Scientist: How can a binder cover a helical surface where greasy side chains lie among charged ones that are costly to take out of water? That is the problem posed by this DUF465 domain-containing protein from Bradyrhizobium, and we begin with a 92-residue minibinder.

Target: MGTNEIVECIRPLLARFSEDEEVVRRLAATDGTFDALCHQYCRVTDLLKVYEAEADQEAEVEWLKKRRAGLEEQLLTRIEGYQPQ

Starting binder: NIKEIKKILKIIKKILTIIFKKALKIKEEISEEILEEGEEEEGEELEEEEEIADELINALQDLMLDLQELQISIIKIEKEEVEEEEHHHHHQ

Colleague: The structures and binding changes are all computed, not measured in a lab. Each trial is compared with the best design so far, the reference.

Scientist: Binder Glu69 forms a salt bridge with target Arg43 and rests against Leu47. Would you expect E69R to help engagement?

Colleague: No, it should hinder it. The variant has no reliable placement, plausibly because a positive charge now faces target Arg43.

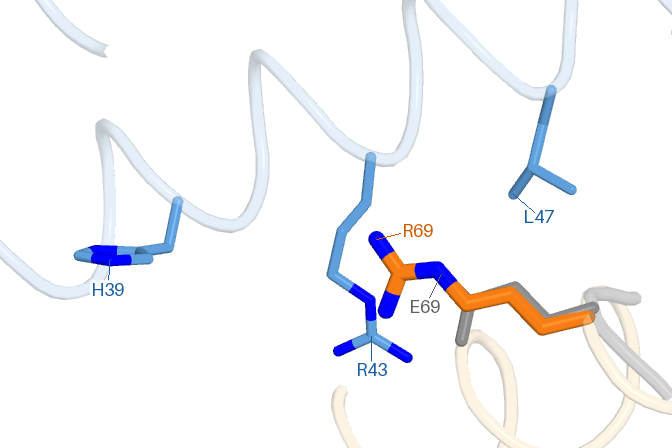
E69R overlaid on the reference pose near target His39, Arg43 and Leu47, with the old side chain gray, the new orange and target residues blue. Throughout, dashed lines are the polar contacts of just the one model drawn; the text counts only contacts that most of the models share.

Scientist: Binder Glu85 has no lasting target contact. Does E85T retain less affinity than the reference?

Colleague: No, predicted affinity is about the same. Threonine finds no steady partner either, and the reference keeps glutamate.

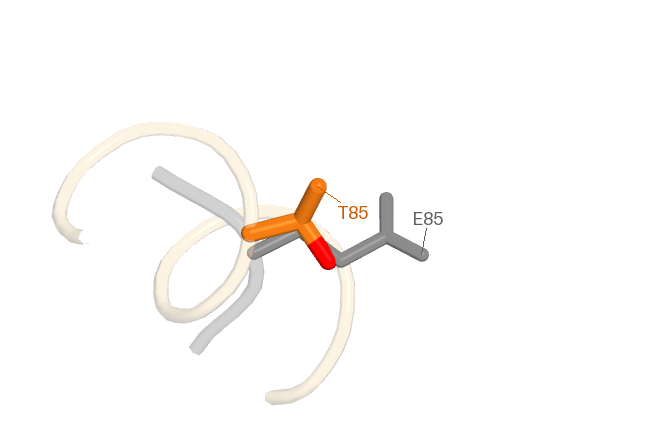
E85T, with no target residue close enough to draw.

Scientist: Binder Leu65 nestles among target Gln40, Arg43, Val44 and Trp63. Would L65E be a stronger or weaker candidate?

Colleague: Weaker, by prediction, with no convincing bound arrangement. Burying a carboxylate against valine and tryptophan is probably costly.

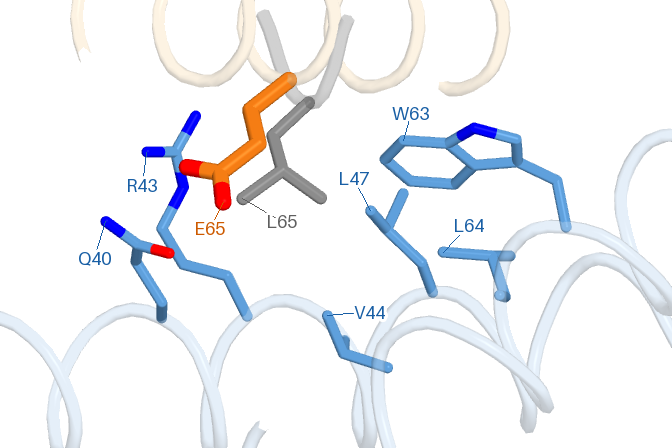
L65E overlaid on the reference pose among target Gln40, Arg43, Val44 and Trp63.

Scientist: Binder Glu69 pairs with target Arg43, and binder Lys79 with target Glu54. With E69Q and K79M, would binding get stronger?

Colleague: No, it is expected to weaken, and the docking becomes uncertain. Removing the charges behind both salt bridges may explain that, though neither mutation is isolated.

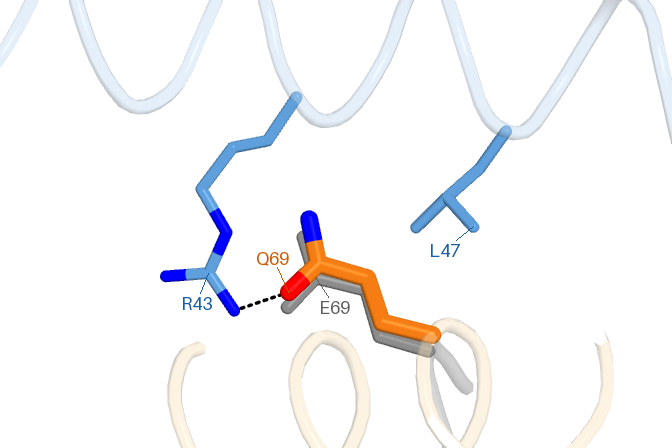
E69Q beside target Arg43 and Leu47.

Scientist: Binder Leu65 sits against target Val44 and Trp63, while binder Asp66 pairs with target Arg43. Would L65Q with D66A hurt?

Colleague: Yes, it's predicted to hurt. No dependable complex emerges, and the cause could be lost hydrophobic packing, lost charge pairing or both.

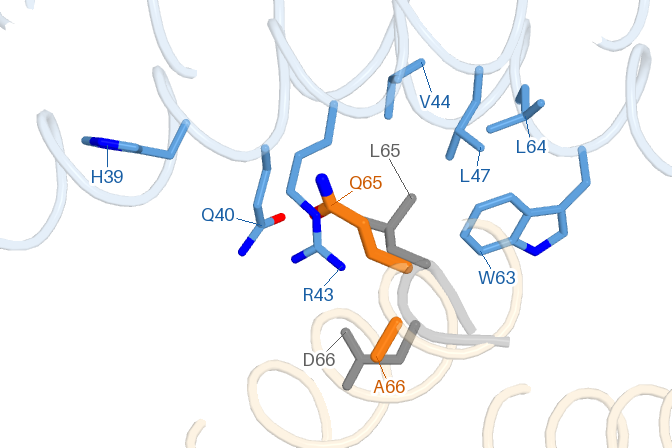
L65Q and D66A overlaid on the reference pose near target Arg43, Val44 and Trp63.

Scientist: Binder Gln61 lies against target Arg67 and hydrogen-bonds to it. Is Q61D expected to enhance or reduce affinity?

Colleague: It is expected to reduce it, leaving the placement unclear. An acid might seem suited to arginine, but perhaps aspartate sits poorly here.

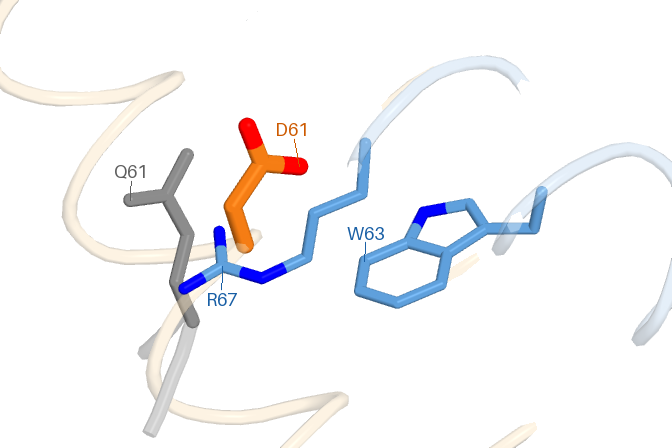
Q61D beside target Trp63 and Arg67.

Scientist: Binder Leu65 occupies the patch around target Val44 and Trp63, and binder Ile75 grazes target Glu54. Should L65Y with I75V help engagement?

Colleague: No, the pair is predicted to hinder it, with no trustworthy fit. Tyrosine may be too bulky there, though the valine could contribute.

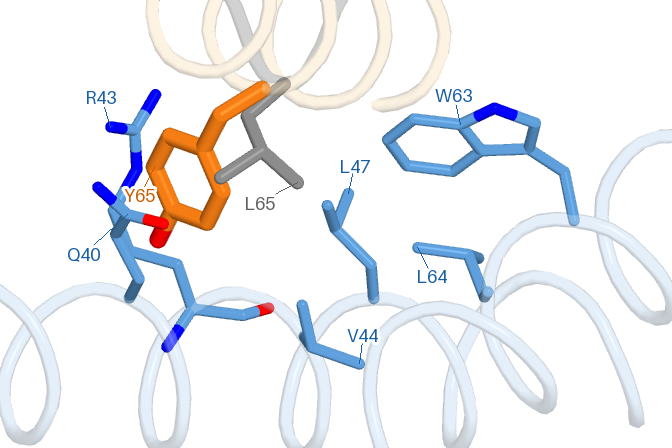
L65Y overlaid on the reference pose among target Gln40, Arg43, Val44 and Trp63.

Scientist: Back to binder Gln61 and its hydrogen bond with target Arg67. Does Q61V retain less affinity?

Colleague: Yes, it is modelled to retain less, and its position is unresolved. Valine's side chain cannot hydrogen-bond and suits helices less well, either of which could matter.

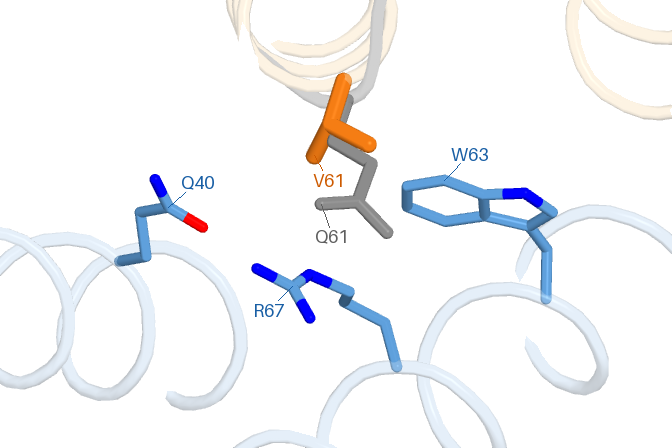
Q61V overlaid on the reference pose near target Gln40, Trp63 and Arg67.

Scientist: Binder Gln71 leans on target Tyr51 and hydrogen-bonds to it. Would Q71K be a stronger or weaker candidate?

Colleague: Far stronger, the prediction says, and it becomes the reference. Lysine stays against target Tyr51, trading that hydrogen bond for one to Gln57 and a salt bridge with Glu60. Its reach and positive charge probably suit this acidic edge. Elsewhere, binder Lys13 loses its bridge to target Glu60, binder Asp62 gains one to target Arg43, and binder Gln68 adds a hydrogen bond to target Tyr51.

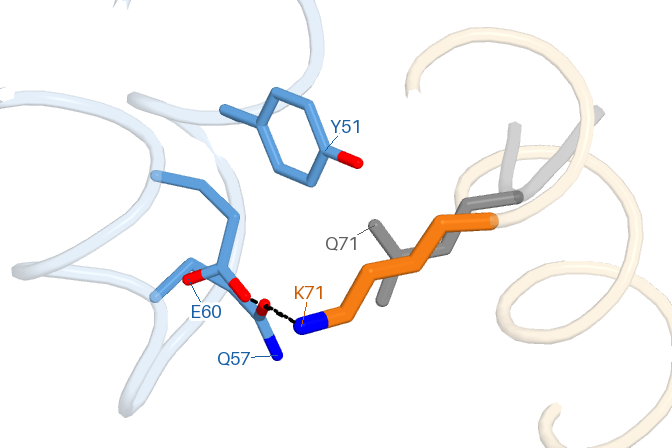
Q71K beside target Tyr51, Gln57 and Glu60.

Scientist: Binder Glu86 has no steady partner on the target. With E86G, would binding get stronger?

Colleague: No, predicted binding stays about the same, and the mutation is not kept. Glycine makes no lasting contact either, and a new hydrogen bond from binder Asn58 to target Gln40 brings no evident benefit.

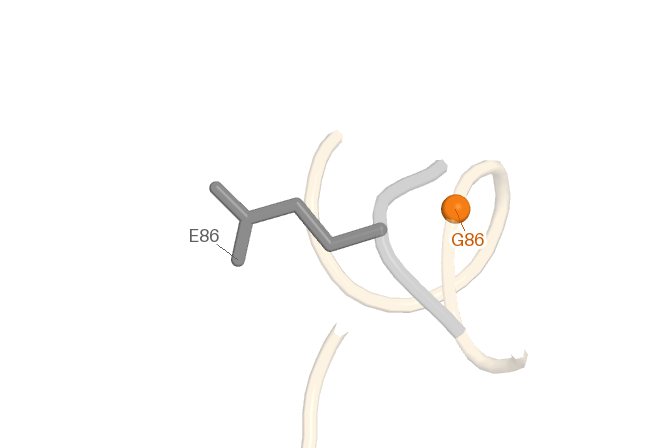
E86G, with no target residue near enough to show.

Scientist: Binder Gln61 contacts target Arg67, and binder Glu69 contacts target Arg43 and Leu47. Would Q61E with E69Y hurt?

Colleague: Yes, it's predicted to hurt badly, leaving no credible arrangement. Tyrosine cannot replace the salt bridge, but the new acid at binder position 61 may share the blame.

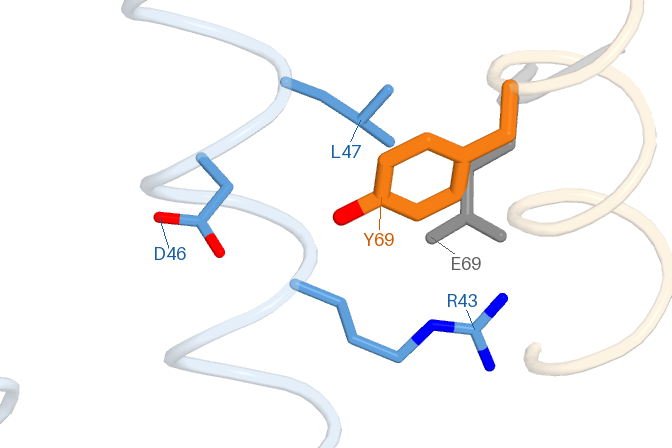
E69Y beside target Arg43, Asp46 and Leu47.

Scientist: Binder Gln68 touches target Leu47 and Tyr51, hydrogen-bonding to the latter. Is Q68S expected to enhance or reduce affinity?

Colleague: Neither is expected, so the reference stands. Serine keeps the contact with target Leu47 and the backbone hydrogen bond to Tyr51, and adds a hydrogen bond to Glu60. Among other shifts, binder Lys13 regains its bridge to target Glu60, which may help offset the smaller side chain.

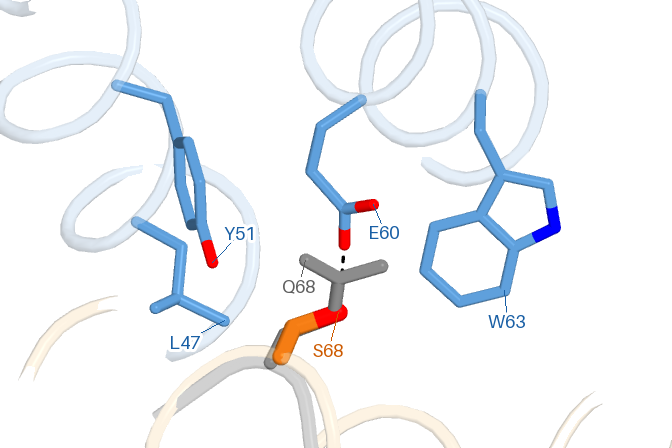
Q68S among target Leu47, Tyr51, Glu60 and Trp63.

Scientist: Binder Met64 rests on target Trp63, and binder Ile72 covers target Leu47, Val50 and Tyr51. Would you expect M64V with I72G to help?

Colleague: No, they should greatly hinder engagement, and no reliable complex is predicted. Glycine removes a hydrophobic side chain and may loosen the helix, while valine may fall short of the tryptophan. Their effects can't be separated.

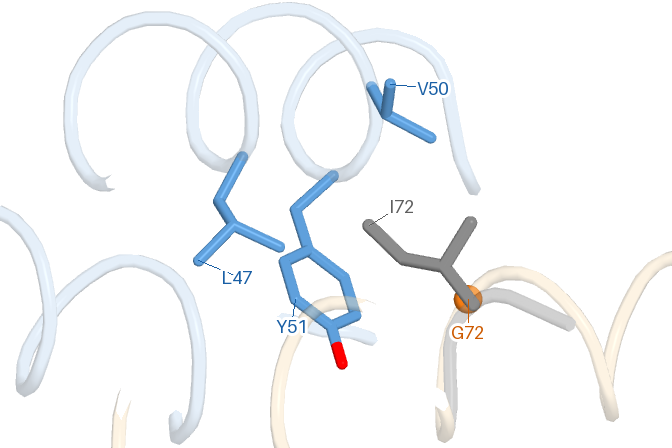
I72G overlaid on the reference pose near target Leu47, Val50 and Tyr51.

Scientist: Binder Glu69 bridges to target Arg43, while binder Ile75 now brushes target Tyr51, Glu54 and Gln57. Does E69D with I75T retain less affinity?

Colleague: Yes, far less in the prediction, with the docking uncertain. Aspartate keeps the charge but shortens the reach, so length may matter, although threonine could also be responsible.

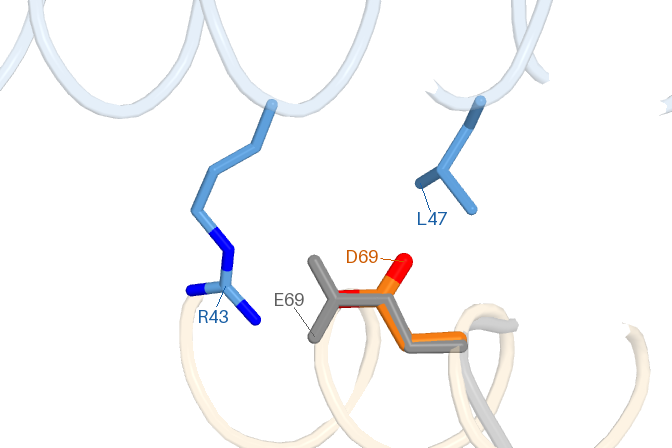
E69D overlaid on the reference pose beside target Arg43 and Leu47.

Scientist: Binder Asn58 only skims target Gln40, and binder Gln68 lies against target Leu47 and Tyr51. Would N58F with Q68L be a stronger or weaker candidate?

Colleague: Much stronger, as computed, and both join Lys71 in the new reference. Phenylalanine spreads over target Ala36, Leu37 and Gln40. Leucine keeps the backbone hydrogen bond to target Tyr51 and fits against Tyr51, Glu60, Trp63 and Leu64. Other contacts shift too: binder Leu65 reaches target Leu47 as binder Ile72 leaves it, and binder Lys71 comes off target Tyr51. Burying more nonpolar surface likely explains the gain, but neither mutation can take the credit alone.

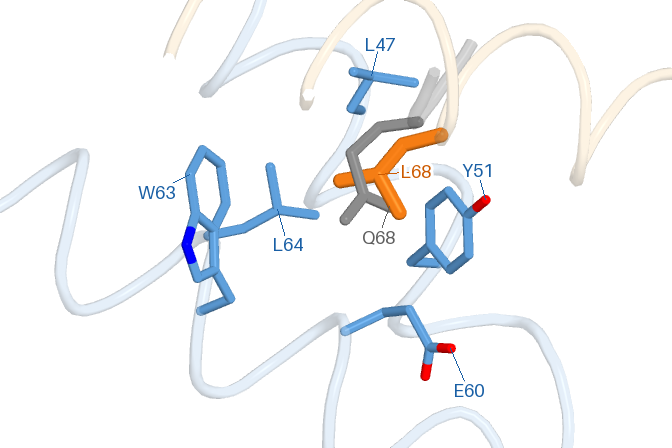
Q68L among target Leu47, Tyr51, Glu60, Trp63 and Leu64.

Scientist: Binder Gln61 still hydrogen-bonds to target Arg67. With Q61N, would binding get stronger?

Colleague: No, it is predicted to stay about the same, so glutamine remains. Asparagine touches target Arg67 without the hydrogen bond, suggesting that the bond is dispensable. Since aspartate and valine fare worse in the starting design, a neutral polar side chain may be what counts.

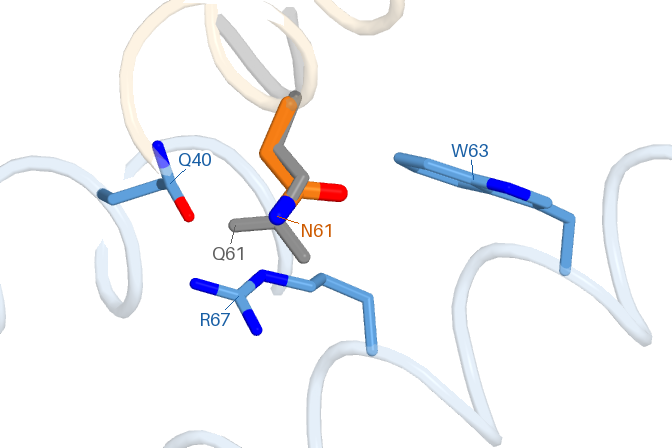
Q61N near target Gln40, Trp63 and Arg67.

Scientist: Which design is best overall?

Colleague: The one carrying N58F, Q68L and Q71K, which has a confidently modelled interface and is predicted to bind far better than the start.

Final binder: NIKEIKKILKIIKKILTIIFKKALKIKEEISEEILEEGEEEEGEELEEEEEIADELIFALQDLMLDLLELKISIIKIEKEEVEEEEHHHHHQ

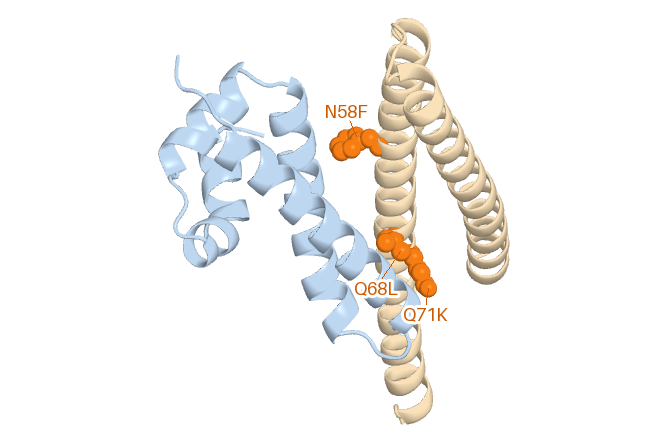
The final complex, with the target pale blue, the binder pale orange and side chains that differ from the start as orange spheres.

Scientist: So what does this target want from a binder?

Colleague: The predictions favor a helix with a hydrophobic stripe. Binder Phe58 covers target Ala36 and Leu37, binder Met64, Leu65 and Leu68 gather around target Trp63, and binder Ile72 meets target Val50 and Tyr51. Complementary charges flank the stripe: binder Asp62, Asp66 and Glu69 face target Arg43, binder Lys13 and Lys71 face target Glu60, and binder Lys79 faces target Glu54. Lys71 is the one gain traced to a single mutation. Binder position 61 seems to prefer a neutral amide beside target Arg67.

On the binder, the predictions argue against an acid at 65, arginine at 69, and aspartate or valine at 61. Paired mutations suggest, less firmly, keeping leucine at 65, glutamate at 69 and a substantial hydrophobic side chain at 72. Positions 85 and 86, away from the interface, appear to offer little.